Researcher: The target is a teleost fish protein with a nuclear receptor ligand-binding domain.
Target sequence: MLSFFSIFKNDNLTEQHMHRRPGAVLQQQASSCRSKKNVALRCPQITCKTASAVLAKTLKFVKNVPCFQELPAEDQIVLVQSSWAPLLVLGMAQDRVDFETRETPEPSMLQKILTSGQERRGSPHEQRDQGVTLADIQGIKEFLTKCWGLDISTKEYVYLKGVLLFNPDLEGLQCVHYIHRLQSEAHQALSEYVKMIHREDPARLVKLFIALSML
Starting minibinder: MRRRRRRIRRMRRFMRRMNRQERLAIWLIIQYEDAIVELEEELERAMRRLEEGDDDDREEIEEEIERLRKELAELEKDFINFISLFYELIGGNR

This is the structural model for those sequences.
Amino acid sequence: MLSFFSIFKNDNLTEQHMHRRPGAVLQQQASSCRSKKNVALRCPQITCKTASAVLAKTLKFVKNVPCFQELPAEDQIVLVQSSWAPLLVLGMAQDRVDFETRETPEPSMLQKILTSGQERRGSPHEQRDQGVTLADIQGIKEFLTKCWGLDISTKEYVYLKGVLLFNPDLEGLQCVHYIHRLQSEAHQALSEYVKMIHREDPARLVKLFIALSML
Amino acid sequence: MRRRRRRIRRMRRFMRRMNRQERLAIWLIIQYEDAIVELEEELERAMRRLEEGDDDDREEIEEEIERLRKELAELEKDFINFISLFYELIGGNR
């Protein structure tokens, strides 16, 4: 939990003293071929810009949830630290962020460097996820496709985001009972909306939560 | 490069304990960094071509260099904005 936030803390890249020449350490540092398939974006500038727009909308959602703002700051941190990534992916579904990938025979230099220290003294453990795999990306794309097939409305997305954000089962929460009530209210609001708007599909609520479970 | 390496070391530690959605977010950061490096290499090659005295193509090479510099500056700006949004989301609620 804390490790992700430390990667971004005080990481301001406003200083543009980037070297025009790459360092000499870039060539073939790691030769670990694991028969895993690697993926890259076909249009990284476009996809990353749209993901930034989704991230900005996710920030607005969290800041504008009144009951969330009334929670102790420690609880707010715990809830966001657990839910930011699934909220981002759900926001990508809402904004119909569709990205193309290509398989690569070799990971990028950065991926090689990030995974080169994982291979120590045999493997007493199963596969610890050492990087982003084709299966990870396929799972995300399957989730997005599922959401698009359900034609989820703006209100349904808001309620689903509320259910994700107000997770009472996280360790370290102070206001567990209140957070549980907030999640239940989001769930009930979703149920009532679905029953009112989608009378033709009595299984729609279940379909929405099955999709959400794919996260 | 030295700042990029420090960021890489932090990312390696972080990736050991991530779920799938967190790995997706880091993957997007990696895609951004790789795109920046690719443009930097293209710019370096174009600058070498200009230095080698290809007088017949000089104006075209200078136009390519200017285009690459603009694209690189825009991509770096977008990357900084992406990172800033994460910092604000994760740590700005204090």
Where is the site?

Modeller: It is a mostly helical, largely hydrophobic surface, with short strands and loops alongside. The binder's second helix runs across it, flanked by its first and third. Every structure and outcome here is computed rather than measured. Each trial modifies the parent, meaning the best design so far.

Researcher: Does F14→W + M15→L + L24→K + E44→A compromise recognition of the target?

Modeller: Yes, predicted recognition is severely compromised. Binder L24 originally rests against target I140, where lysine may bury a charge. The variant cannot be placed reliably, so the cause is uncertain.

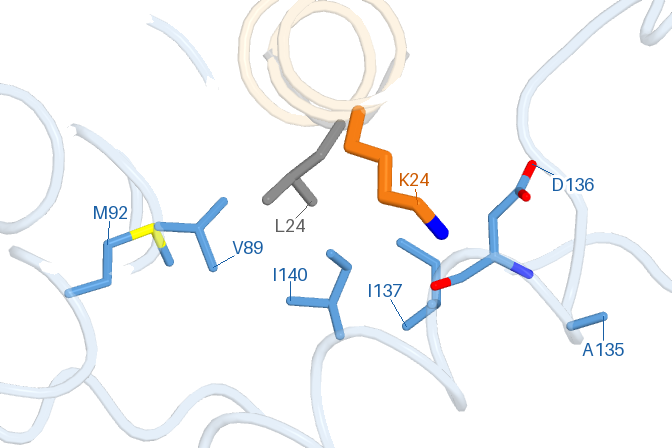
L24→K overlaid on the parent's pose near target V89, M92 and I140, with the old side chain gray, the new orange and target residues blue. Here and below, any dashes link polar atoms that lie close in one sampled model; only those that persist from model to model count as bonds in the text.

Researcher: Choose one label for L24→F + Q31→N + L72→I: beneficial, detrimental or neutral.

Modeller: Beneficial in the prediction, and this becomes the parent. Binder F24 reaches beyond target I140 to V89, M92, F99 and I137, plausibly filling a hydrophobic pocket, though its effect is not isolated. Binder N31 keeps the hydrogen bond to target L41's backbone, and position 72 makes no lasting contact.

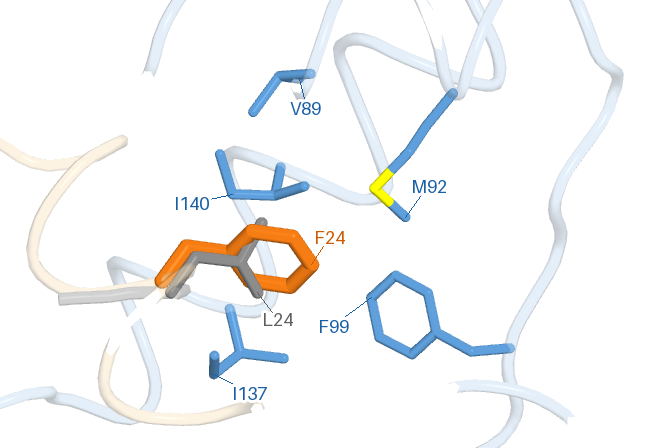
L24→F among target V89, M92, F99, I137 and I140.

Researcher: Is the R9→E + W27→I + V37→D variant a stronger binder than the parent?

Modeller: No, it is predicted to be far weaker, with no dependable placement. Of the replaced residues, only W27 steadily engages the target, hydrogen-bonding to its V39 backbone and nestling against L41, F99 and V132. Isoleucine lacks both the ring and its hydrogen-bond donor, a likely cost.

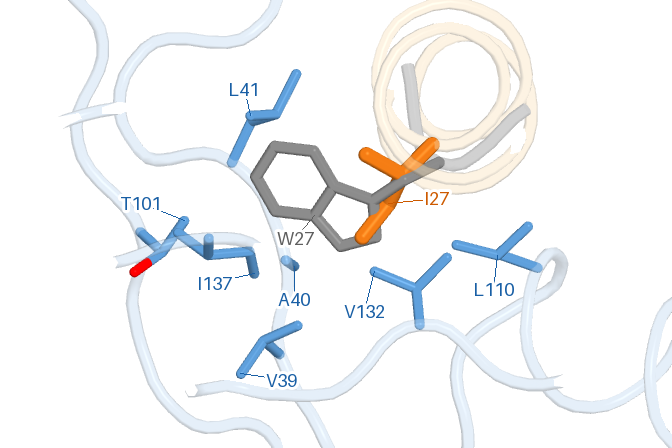
W27→I beside target V39, L41, T101 and V132.

Researcher: Is complex formation favoured or disfavoured by R12→L + F24→L + L39→T + S84→V?

Modeller: Strongly disfavoured, as modelled. Binder position 24 loses target V89, F99 and I137, while position 12 loses its hydrogen bond to target I113's backbone. The binder also shifts, so several effects may combine.

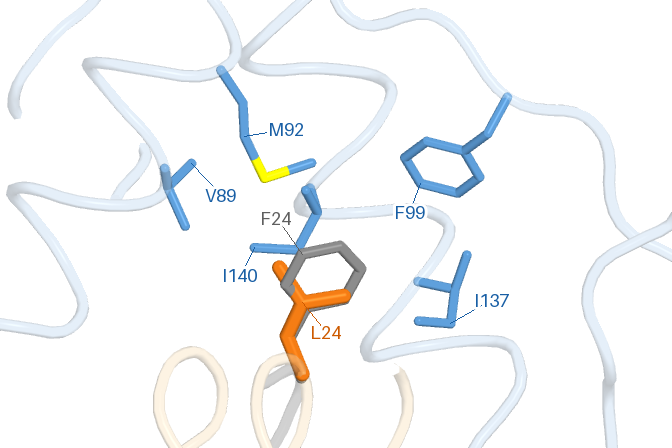
F24→L among target V89, M92, F99, I137 and I140.

Researcher: Is R4→K + D34→E + Y87→R better, worse or the same for binding?

Modeller: About the same in the prediction, so the parent stays. Binder E34 preserves the hydrogen bond to target S108. Binder R87 gives up tyrosine's contacts with target L2 and K9, which may be dispensable or offset by a new salt bridge from binder E38 to target R102.

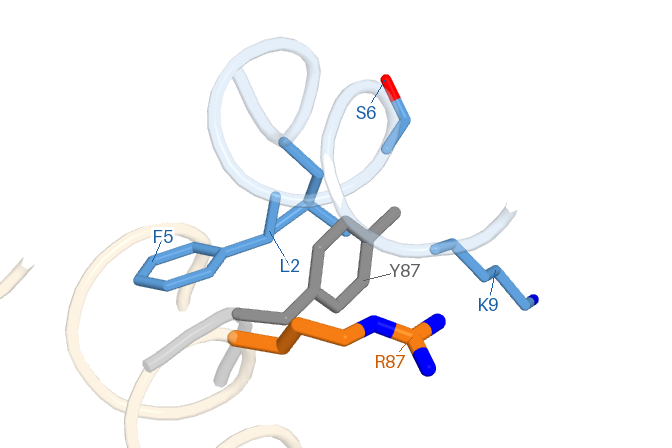
Y87→R near target L2, F5, S6 and K9.

Researcher: Does R4→F + Y32→F + D78→L + I90→M compromise recognition?

Modeller: No, predicted recognition improves, and these substitutions carry forward. Binder F32 stays against target C48 and binder M90 against target W84, while position 78 loses its salt bridge to target K49. A shift brings binder A35 and L39 onto target Q45, but the contacts do not clearly explain the gain.

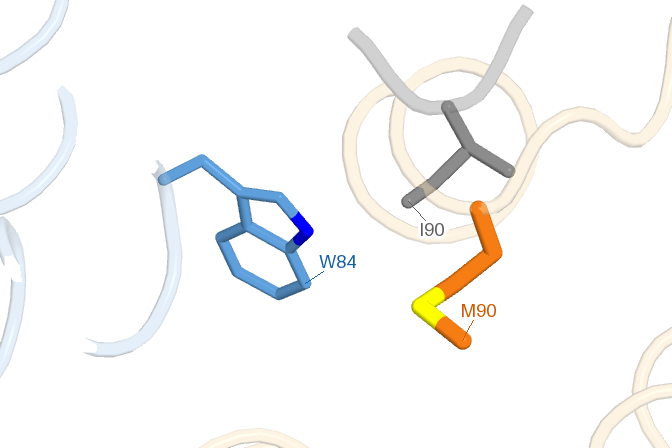
I90→M beside target W84, with the old binder overlaid on the new pose.

Researcher: Is R23→N + A35→W + M90→F + G91→L beneficial, detrimental or neutral?

Modeller: Highly detrimental, by prediction. Binder position 23 trades its salt bridge with target D136 for a hydrogen bond, and binder F24 loses target V89. The missing charge or the added bulk of binder W35 and F90 could be responsible.

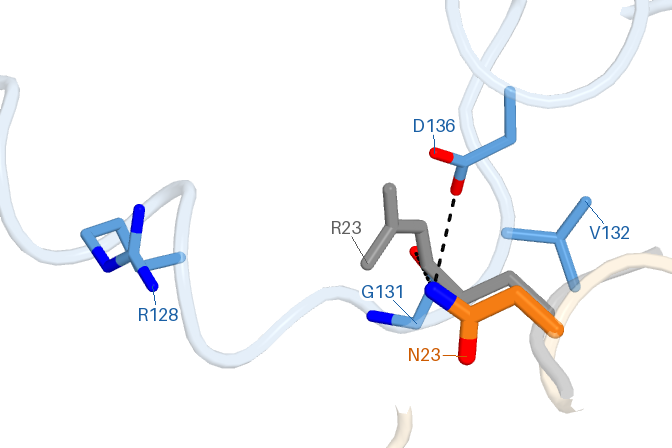
R23→N near target G131, V132 and D136.

Researcher: Does I8→W + Q21→M + L78→Q make a stronger binder?

Modeller: No, it is expected to be weaker. Binder W8 touches the same residues as isoleucine, M21 exchanges target P86 for I140, and binder Q78 meets target K49. The pose moves and binder R23 leaves target D136, but no single cause stands out.

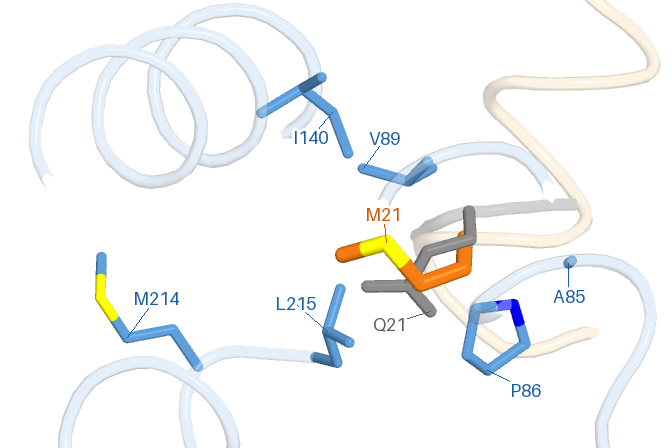
Q21→M among target A85, P86, V89, I140 and L215.

Researcher: Is complex formation favoured or disfavoured by E33→A?

Modeller: Disfavoured in the model, and this substitution is isolated. Glutamate lies against target L110, whereas alanine only grazes it. Binder I8 also loses target L110 and L114, suggesting that E33 helps seat the binder against this stretch.

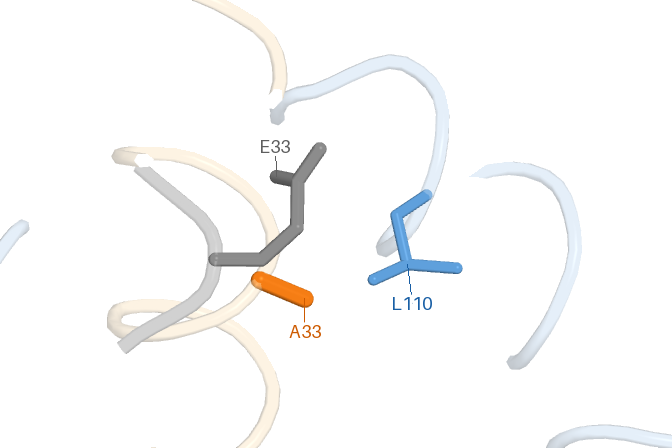
E33→A beside target L110.

Researcher: Is R12→T + E33→W + L89→Y better, worse or the same as the parent?

Modeller: Worse for predicted binding. Binder T12 meets target Q118 but loses arginine's contacts with target I113 and L114 and its hydrogen bond to S116, a possible cause. Binder W33 keeps target L110, and binder Y89 trades target F4 for V80 and Q81.

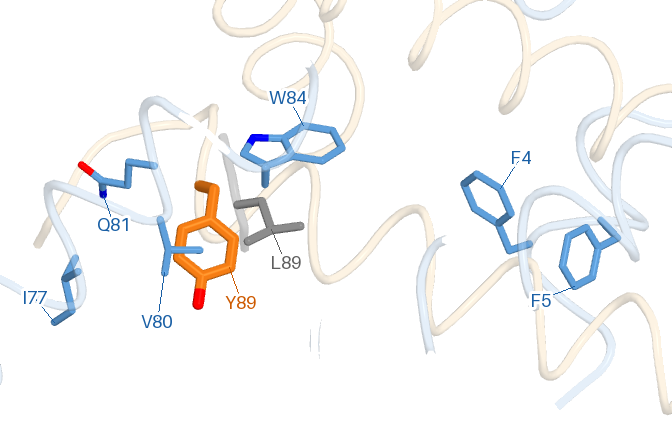
L89→Y near target F4, V80, Q81 and W84.

Researcher: Does M1→F + I8→L + E33→F + E74→A compromise recognition?

Modeller: Yes, modelled recognition suffers. Binder position 8 loses target I113, and position 74 its salt bridge to target K49. Binder F33 still meets target L110, so packing alone may not replace glutamate, though the accompanying substitutions cloud that inference.

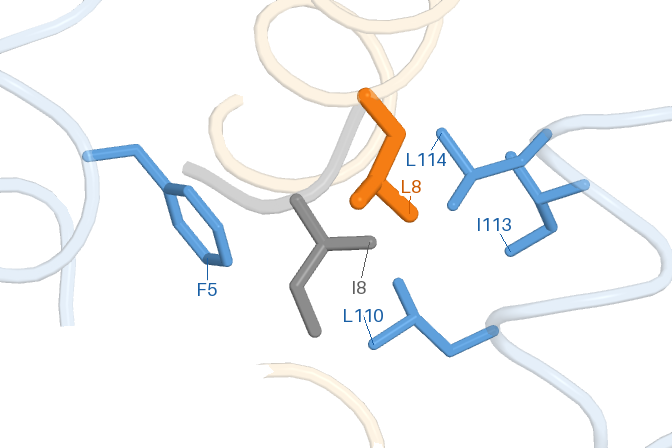
I8→L near target L110, I113 and L114.

Researcher: Which label fits I29→F: beneficial, detrimental or neutral?

Modeller: Beneficial, as computed, and it becomes the parent. Isoleucine only brushes target L110, whereas phenylalanine settles against target A51, S52, L55 and L88. The larger ring probably fills vacant hydrophobic space. The binder also shifts, bringing its M1 and F4 onto target L110.

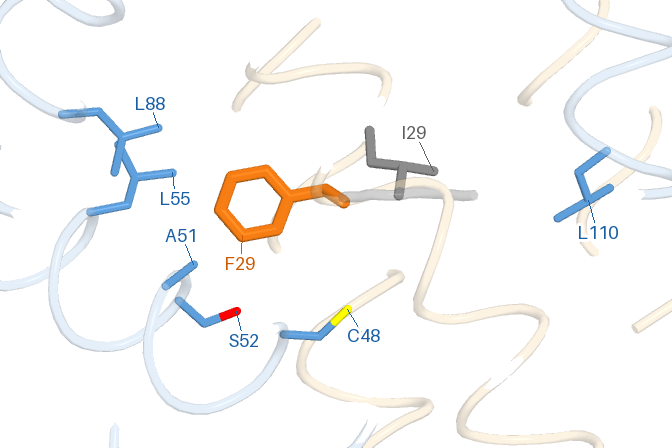
I29→F among target A51, S52, L55, L88 and L110.

Researcher: Is the K77→Y + S84→E + E88→M variant a stronger binder?

Modeller: No, it is predicted to be roughly equivalent and is not kept. Binder positions 77 and 84 have no stable contacts. Binder M88 loses target S3 but retains the hydrogen bond to target Q81, which uses the binder's backbone and so may tolerate different side chains.

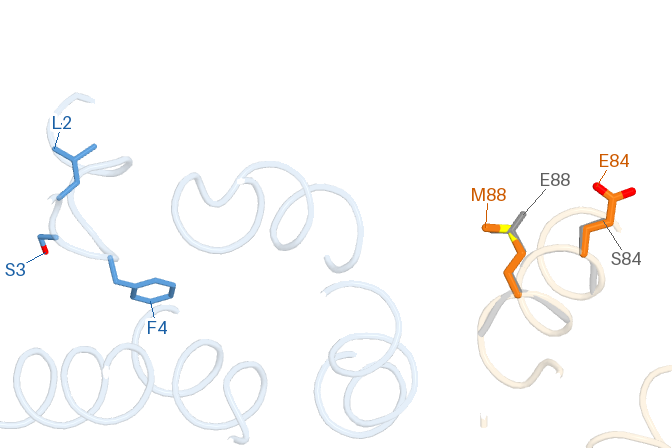
E88→M and S84→E near target L2, S3 and F4.

Researcher: Does R23→I + E38→Y + R45→I favour or disfavour complex formation?

Modeller: It strongly disfavours it in the prediction. Binder position 23 loses its salt bridge to target D136, and position 38 loses target P44 and a hydrogen bond to Q45. Either polar loss could matter.

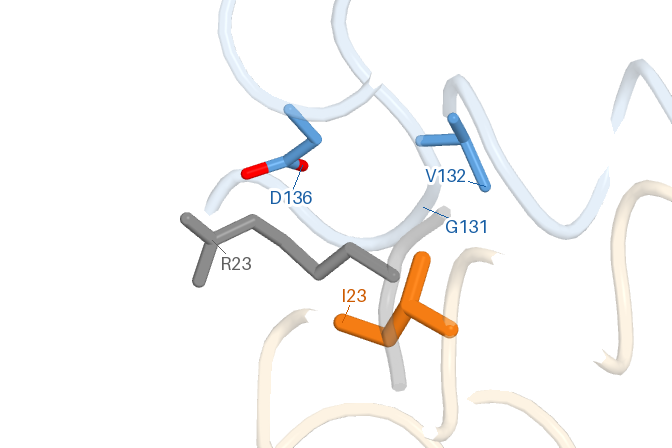
R23→I beside target G131, V132 and D136.

Researcher: Is F29→A + E42→F + F79→W + N81→Q better, worse or the same for binding?

Modeller: Far worse, as modelled. Binder A29 no longer reaches target A51, S52, L55 or L88, and binder W79 only skims target L110, where phenylalanine sits firmly. Losing the ring at 29 probably contributes, given its isolated benefit.

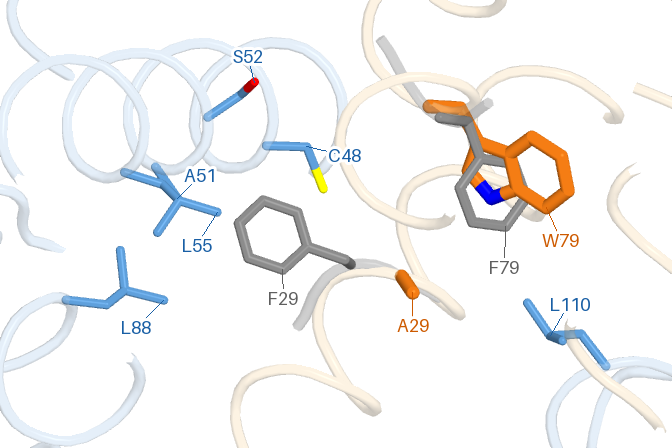
F29→A and F79→W near target A51, L55, L88 and L110.

Researcher: Does Q21→L + K77→R + N81→Q compromise recognition?

Modeller: No, predicted recognition is essentially unaffected, and the parent stays. Binder L21 loses target V89 and the hydrogen bond to target L215's backbone, while binder Q81 gains one to target I7's backbone. These changes may cancel.

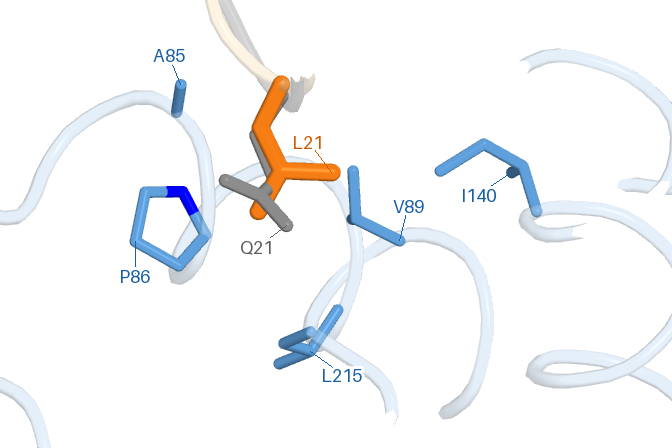
Q21→L among target A85, P86, V89 and L215.

Researcher: Which design is best overall?

Modeller: The one carrying L24→F + Q31→N + L72→I, then R4→F + Y32→F + D78→L + I90→M, then I29→F. Its predicted binding is far better than the starting design's, and its interface is modelled with confidence.
Final sequence: MRRFRRRIRRMRRFMRRMNRQERFAIWLFINFEDAIVELEEELERAMRRLEEGDDDDREEIEEEIERLRKEIAELEKLFINFISLFYELMGGNR

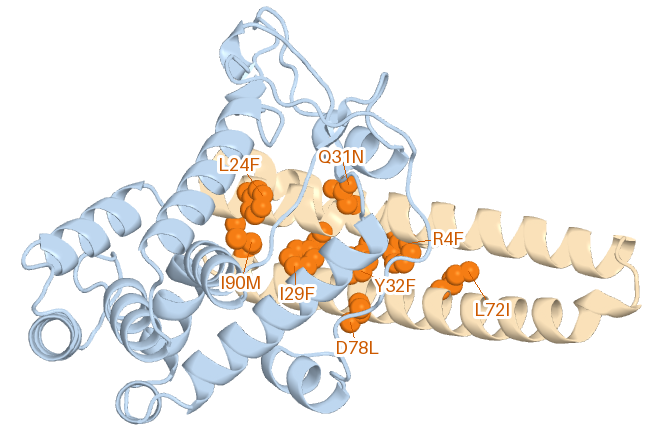
The final complex, with the target pale blue, the binder pale orange and side chains that differ from the start as orange spheres.

Researcher: What does this target want from a binder?

Modeller: The predictions favour aromatic anchors on the binder's second helix: F29 against target L55 and L88, F24 against target V89, M92 and F99, and W27 along the target's V39 to L41 strand. Only F29's benefit is isolated.

Around them, they favour particular polar residues. Binder E33, in the final model, hydrogen-bonds to target S108 and the backbone of M109 and L110. Combined substitutions suggest keeping binder R23 opposite target D136, and binder R12 near target S116. Binder positions 21, 34, 87 and 88 appear more tolerant.

The predictions argue against shrinking the anchors, putting a charge at binder position 24, or replacing the charged residues at 12, 23 and 33 with neutral ones. Added bulk seems most useful where it reaches unfilled hydrophobic space.